# Substitutions in a Minibinder Against Ribosomal Protein uL22

The target was the bacterial large ribosomal subunit protein uL22: MEVRAKLRFVRMGPRKARLVADLIRGKGSEEAVNILRFTQKAAAKIISKLLKSAIANATQKKSIDIDRLYVKQITVDQGPMMKRFMPRALGRATTIRKKTSHIQIVLDEK

The binder was a 74-residue minibinder, and this was its starting sequence: GSPGILEAYFRLEDSDGEVIEFDLRYDLDNEELRAELRVALKIIVELAAEYYGKESEEYKEVVKQVNKILKLLQ

Computed backbone of the complex, before any changes:
């Protein structure tokens, strides 16, 4: 009984997102929420919202006790590199290449 | 034609200058991708509420952008 949640196209380098993802891999769902709450990183805010979406789906649709849920898997994959055309003064323009990340959380019952 | 590819950009910046950005690209002809997009839009609205407060003009503008996209999913 796995529950999955995915968020793609976040403009964040995968390495930065993985540092936060590593903090919650294997943790119980309530512990993971607390870890993310006190992690002062943009990635933690994003991953927290995604985790809470997965928890709500598990508890509401499958009637799974939150105490039985844990983060079985969390993965961060590199998404497409987004090219942005940034205008500069006096007709000069710069191409900015920014990495994106695709984040997936899998919850399971203990 | 078909609805095609949705491309949407969101940038959220808090009072400390921290920035979260999304470069959404979704094929609206795919029902699973439309469902995924709805989740992403909900998260963006929730982050905007946290960053700006629901009373702010910045939050209201994010909601306006999201609602335009949601109408494409009807």
């Amino acid at each position: 009984m796995e529950v999955r949640a995915k968020l793609r196209f976040v403009r964040m380098g995968p390495r930065k997102a993985r540092l936060v993802a590593d903090l919650i891999r294997g943790k119980g769902s309530e512990e993971a929420v607390n870890i993310l709450r006190f992690t002062q990183k943009a990635a933690a805010k994003i991953i927290s919202k995604l985790l809470k979406s997965a928890i709500a789906n598990a508890t509401q649709k499958k009637s799974i006790d939150i105490d039985r849920l844990y983060v079985k898997q969390i993965t961060v994959d590199q998404g497409p590199m987004m090219k942005r055309f940034m205008p500069r003064a006096l007709g000069r323009a710069t191409t900015i290449r920014k990495k994106t990340s695709h984040i997936q959380i899998v919850l399971d019952e203990k | 034609g078909s609805p095609g590819i949705l491309e949407a950009y969101f940038r959220l910046e808090d009072s400390d200058g921290e920035v979260i950005e999304f470069d959404l690209r979704y094929d609206l002809d795919n029902e699973e991708l439309r469902a995924e997009l709805r989740v992403a839009l909900k998260i963006i609205v929730e982050l905007a509420a946290e960053y700006y407060g629901k009373e702010s003009e910045e939050y209201k503008e994010v909601v306006k952008q999201v609602n335009k996209i949601l109408k494409l999913l009807q």

Everything said below about structure and binding was computed, not measured in a laboratory.

## 1. L24->M

The parent, meaning the best design so far, was at first the starting sequence. The first substitution replaced L24, on the binder's second strand, with methionine. In the parent, L24 only grazed the target's R8 and F9.

The complex formed by the target and the binder bearing L24->M was predicted to be much looser than with the parent, so the parent stayed.

The model did not settle on a reliable placement for this variant, so no new contacts can be read. Methionine is also hydrophobic, so loss of greasy character is a poor explanation. Leucine's particular shape may matter here.

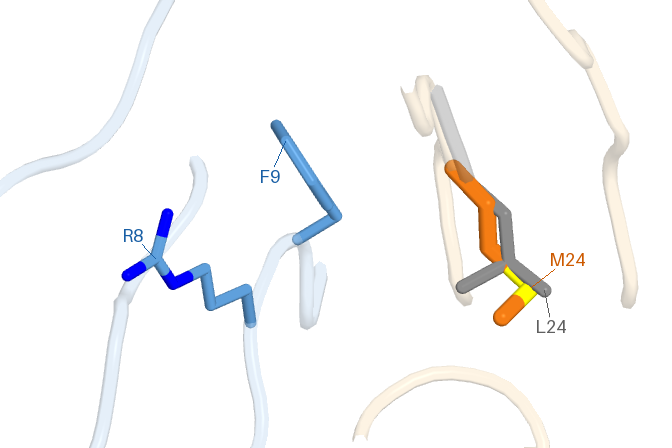
Close-up of L24->M, with the old side chain in gray, the new one in orange, and target residues R8 and F9 in blue. Throughout, dashed lines are the polar contacts of just the one model drawn; only those that persist from model to model count as bonds in the text.

## 2. E21->Q

E21 also sits on strand 2. In the parent its backbone hydrogen-bonded with the backbone of the target's R11, while its side chain packed against R11 and formed a salt bridge with it. Glutamine is nearly the same size as glutamate but carries no charge.

Predicted binding strength for the E21->Q variant was far lower than for the parent, which was kept.

Again the model gave no trustworthy pose. The likely reason is the missing negative charge, since a neutral side chain cannot form a salt bridge with R11.

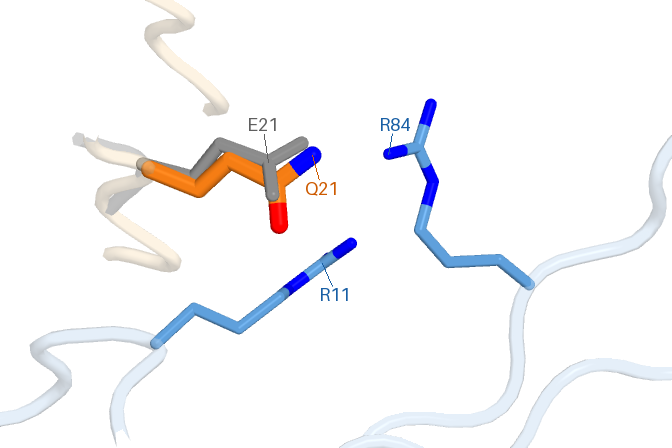
Close-up of E21->Q, laid onto the parent's pose, with target residues R11 and R84.

## 3. F22->I

F22, the next residue along strand 2, packed against L7 and V10, two hydrophobic residues on a strand of the target. The substitution exchanged its aromatic ring for isoleucine's smaller, branched side chain.

F22->I, within the binding region of the binder, was predicted to disfavor binding to the target strongly. The parent was unchanged.

No dependable arrangement of the complex emerged, so the replacement's contacts are unknown. Isoleucine is hydrophobic too, which suggests that the size or aromatic character of phenylalanine was what counted.

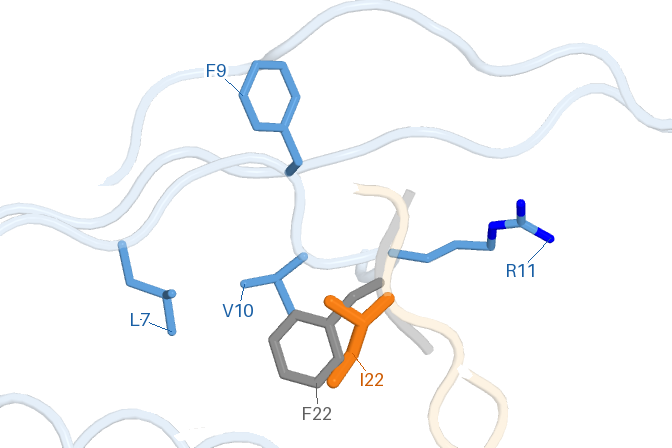
Close-up of F22->I, laid onto the parent's pose, with target residues L7, F9, V10 and R11.

## 4. L12->F

L12 lies on the binder's first strand and had no steady contact with the target. Phenylalanine put a bulkier, aromatic side chain in its place.

The modeled complex suggested that L12->F, versus the parent, loosens binding to the target by a wide margin. The parent was retained.

The variant's pose was too uncertain to interpret, and the parent's contacts do not explain the result. One possibility is that the larger ring disturbed the binder's own packing.

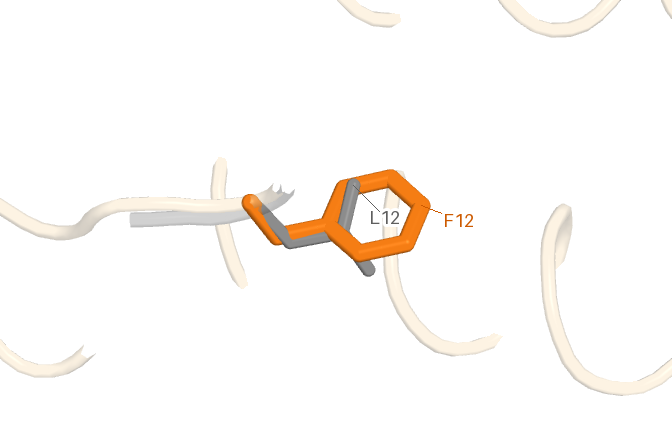
Close-up of L12->F, where no target residue is near enough to be drawn.

## 5. I20->Q

I20, on strand 2, packed against A42 and I46 on a helix of the target. Glutamine is of broadly similar length but polar.

The complex with the I20->Q binder was predicted to be looser than with the parent, which therefore remained in place.

Q20 still packed against I46 but lost A42. Elsewhere, the binder's F22 gained a contact with I46, while L47 and Y51 both lost theirs with the target's K45. A polar side chain is probably a poorer partner for the hydrophobic A42 and I46.

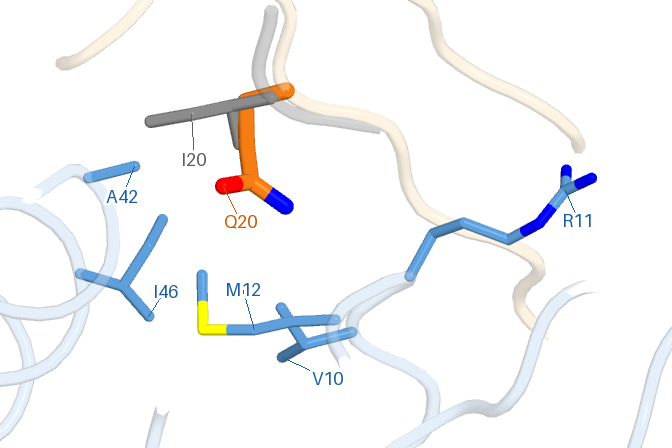
Close-up of I20->Q, with target residues V10, R11, M12, A42 and I46.

## 6. L33->E

L33 is on the binder's first helix, where it made only slight contact with the target's R8. The substitution swapped a hydrophobic side chain for a negatively charged one.

Binding strength for the L33->E variant was predicted to be higher than for the parent. This design became the new parent, and E33 was carried forward.

E33 formed a salt bridge with R8. The likely reason for the gain is this pairing of opposite charges, where leucine had offered the arginine little.

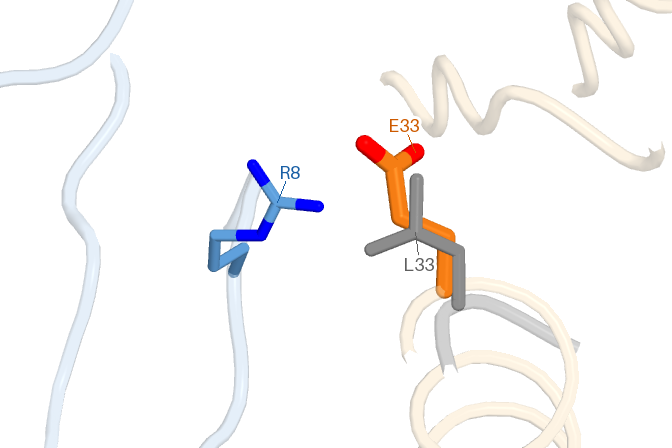
Close-up of L33->E, with target residue R8.

## 7. I43->Y

I43, on helix 1, packed against three target residues: L7 on a strand, and K49 and L50 on a helix. Tyrosine is larger, aromatic and carries a hydroxyl group.

I43->Y, within the binding region, was predicted to disfavor binding to the target strongly, and the parent with E33 stayed.

The model could not place this variant with confidence. Tyrosine may simply have been too bulky for a spot that isoleucine filled between several target side chains.

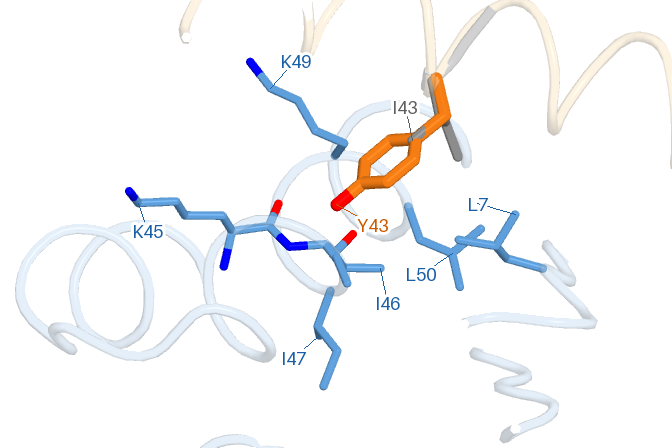
Close-up of I43->Y, laid onto the parent's pose, with target residues L7, K45, I46, I47, K49 and L50.

## 8. L47->V

One helical turn further on, L47 packed against the target's K45 and K49. Valine kept the hydrophobic character but shortened the side chain.

The modeled complex suggested that L47->V, versus the parent, loosens binding to the target. The substitution was not kept.

V47 still packed against K49 but no longer against K45. The binder's E50 gained a salt bridge with K45, which evidently did not make up the difference in the prediction. The smaller side chain probably covered less of the two lysines.

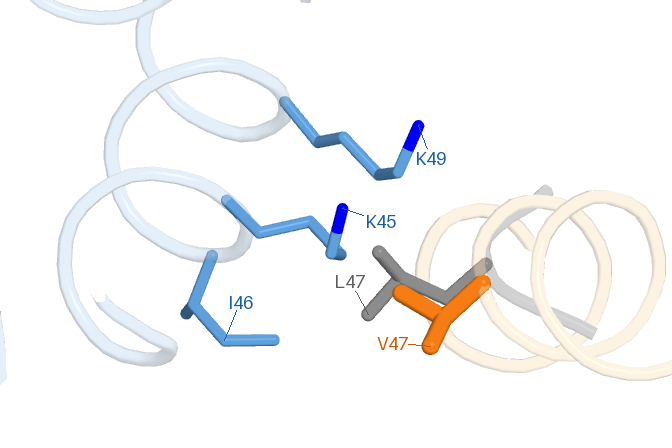
Close-up of L47->V, with target residues K45, I46 and K49.

## 9. Y26->T

Y26, on strand 2, packed against F9 of the target, one aromatic residue against another. Threonine is much smaller and has no ring.

The complex with the Y26->T binder was predicted to be looser than with the parent, so Y26 stayed.

T26 had no steady contact with the target. Losses also appeared away from the substitution: F22 and I43 each lost their contact with L7, and L47 lost K45. The plain inference is that threonine was too small to replace the tyrosine's packing on F9.

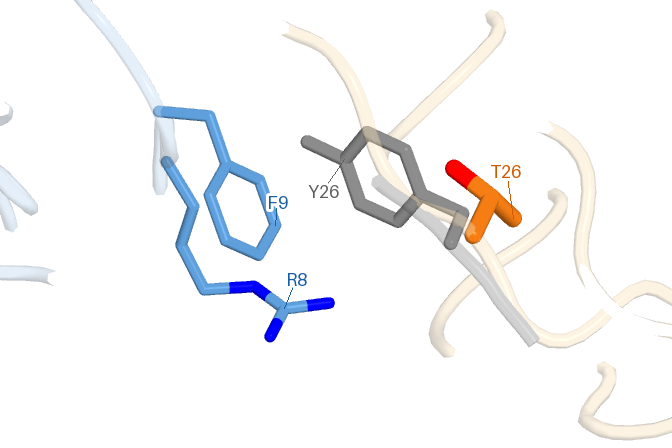
Close-up of Y26->T, with target residues R8 and F9.

## 10. E46->Q

E46, on helix 1, packed against the target's K49 without forming a salt bridge. Glutamine removed the charge while nearly preserving size.

Binding strength for the E46->Q variant was predicted to be level with the parent. With no advantage, it was not carried forward.

Q46 packed against K49 just as E46 had. Because the glutamate had not been paired in a salt bridge, its charge probably contributed little here, in contrast to E21.

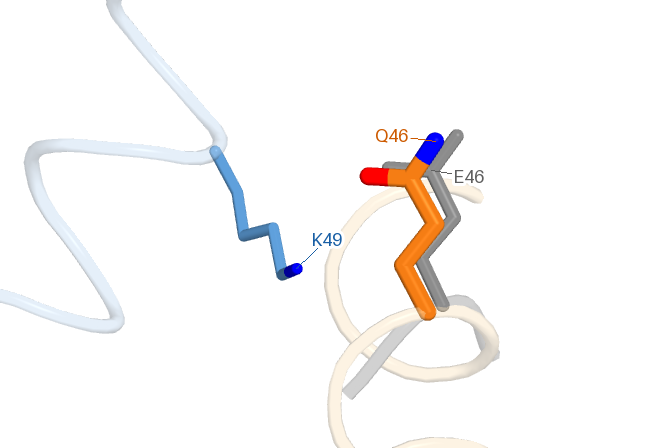
Close-up of E46->Q, with target residue K49.

## 11. D23->E

D23, on strand 2, was well connected. Its backbone hydrogen-bonded with that of the target's F9, and its side chain formed a salt bridge with R11 and packed against M82. Glutamate has the same charge on a longer side chain.

D23->E, within the binding region, was predicted to disfavor binding to the target. D23 was kept.

E23 preserved every one of these contacts and added packing against R11, so the contact list does not explain the drop. Perhaps the longer side chain fitted less comfortably.

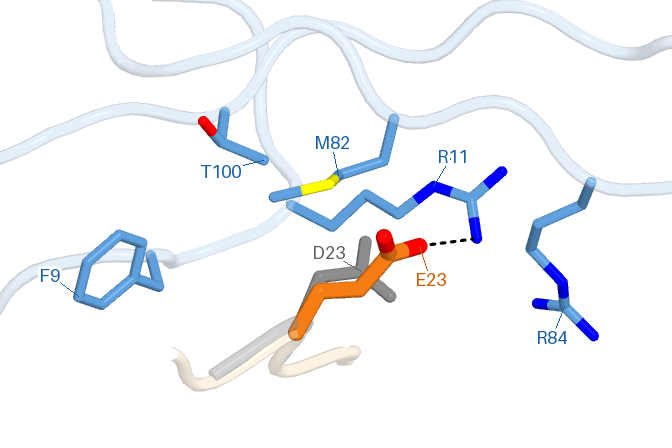
Close-up of D23->E, with target residues F9, R11, M82, R84 and T100.

## 12. E50->D

E50, on helix 1, formed a salt bridge with the target's K49. Aspartate keeps the charge but is shorter.

The modeled complex suggested that E50->D, versus the parent, tightens binding to the target. It became the new parent, now carrying both E33 and D50.

D50 made the same salt bridge with K49, so the contacts alone do not account for the gain. The shorter acid may suit the spacing better, though that is only a guess.

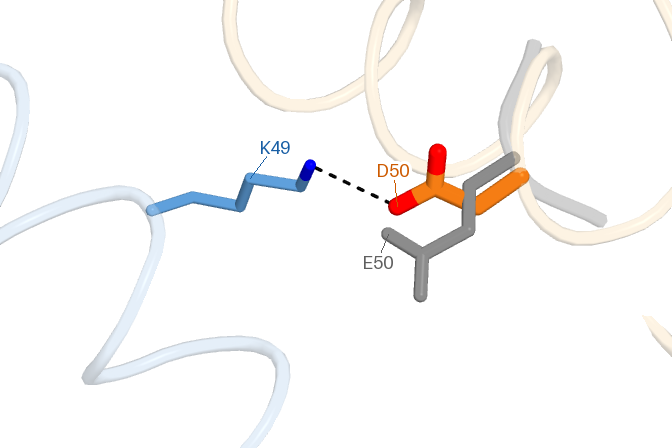
Close-up of E50->D, with target residue K49.

## 13. K68->E

K68 is on the binder's second helix and had no steady contact with the target. The substitution reversed its charge from positive to negative.

The complex with the K68->E binder was predicted to be looser than with the parent, which was left as it was.

E68 did not touch the target steadily either, so the contacts offer no explanation. Adding negative charge was evidently not a benefit in itself, even against a target face rich in lysine and arginine.

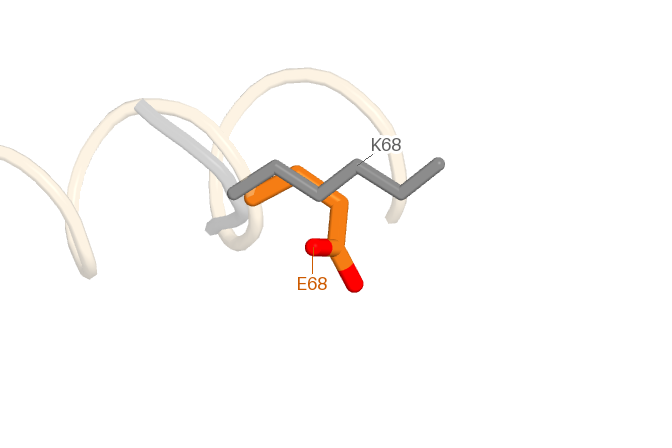
Close-up of K68->E, where no target residue is near enough to be drawn.

## 14. L47->F

This design returned to L47, which packed against K45 and K49, this time with a larger, aromatic replacement.

Binding strength for the L47->F variant was predicted to be far lower than for the parent, so leucine remained.

F47 kept both lysines and added I46. The binder's E18 gained packing on K45, E36 gained packing on K6, and D23 gained a salt bridge with R84. In exchange, D14 lost its salt bridge with K45, I20 lost A42 and Y51 lost K45. The bulky ring probably displaced neighbors that had been better placed.

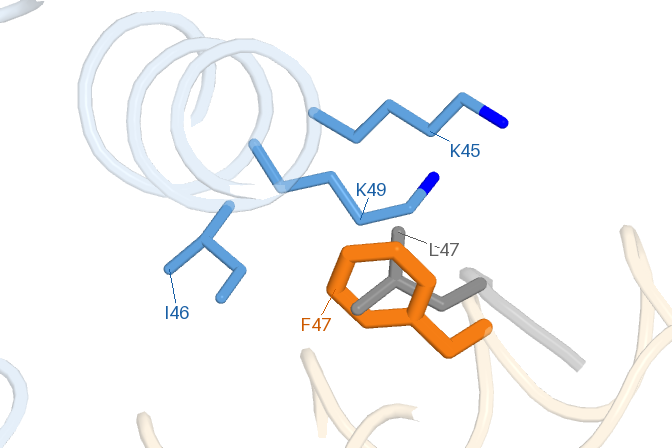
Close-up of L47->F, with target residues K45, I46 and K49.

## 15. A40->V

A40, on helix 1, came only marginally close to the target's L7. Valine is hydrophobic as well, but larger.

A40->V, within the binding region, was predicted to disfavor binding to the target strongly. The parent kept its alanine.

V40 did pack against L7, and D23 gained a salt bridge with R84, yet the prediction fell sharply. Crowding where the helix faces the target is a plausible cause.

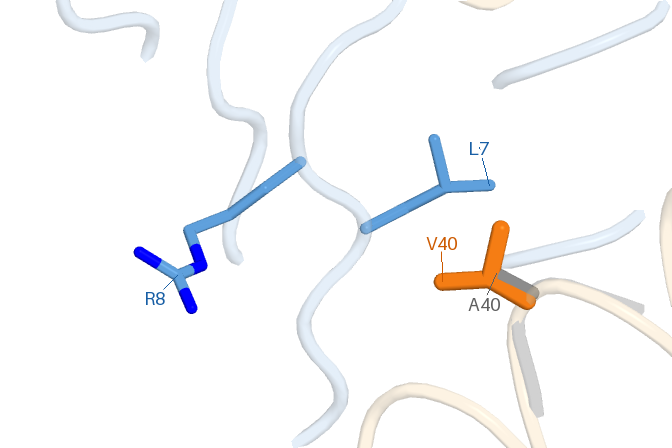
Close-up of A40->V, with target residues L7 and R8.

## 16. L24->K

The last substitution revisited L24, which grazed R8 and F9, and put a long, positively charged lysine there.

The modeled complex suggested that L24->K, versus the parent, loosens binding to the target greatly. The parent stood.

No reliable pose was obtained. Positive charge near R8 could be unfavorable, but the uncharged methionine had also done far worse, so charge cannot be the whole story. Leucine itself seems to be needed.

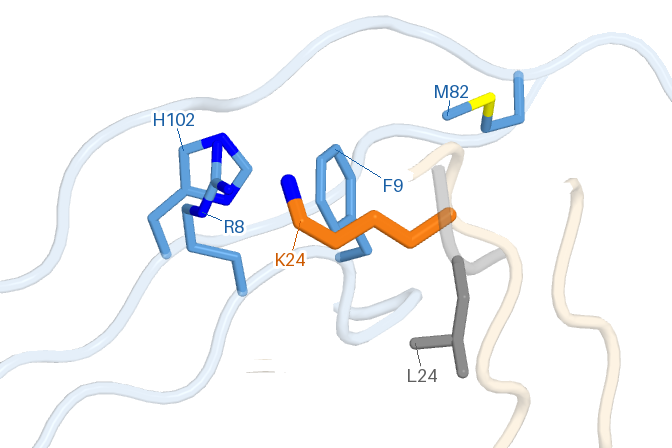
Close-up of L24->K, laid onto the parent's pose, with target residues R8, F9, M82 and H102.

## The best design

The best design overall was the one carrying L33->E and E50->D, predicted to bind far more tightly than the starting sequence: GSPGILEAYFRLEDSDGEVIEFDLRYDLDNEEERAELRVALKIIVELAADYYGKESEEYKEVVKQVNKILKLLQ

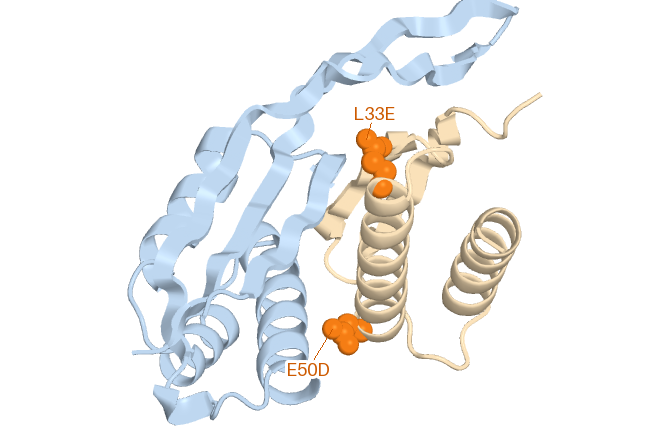
The whole final complex, with the target in pale blue, the binder in pale orange, and the side chains that differ from the start as orange spheres.

## What this target wants from a binder

The predictions favor a binder that answers the target's many positive charges with well-placed acids. E21 facing R11 needed its charge, E33 facing R8 improved on leucine, and an acid at 50 paired with K49, with aspartate preferred to glutamate. At 23 the preference was reversed, so the length of an acid has to be judged position by position. Charge mattered less at 46, where no salt bridge existed, and a new acid at 68, away from the interface, did not help.

Between the charges, the predictions favor hydrophobic side chains of specific size: phenylalanine at 22 against L7 and V10, tyrosine at 26 against F9, isoleucine at 20 against A42 and I46, and isoleucine at 43 against L7, K49 and L50. Leucine at 47 outperformed both a smaller and a larger replacement.

What to avoid is extra bulk at 12, 40, 43 and 47, polar or undersized replacements at the hydrophobic contacts, and any casual change at L24, where two quite different substitutions both fared badly. Added contacts were no guarantee of a better prediction, as A40->V and L47->F showed. Y9, D14, E18, R25, E36 and Y51 also touch the target in the final model, but they were never varied, so their importance remains untested.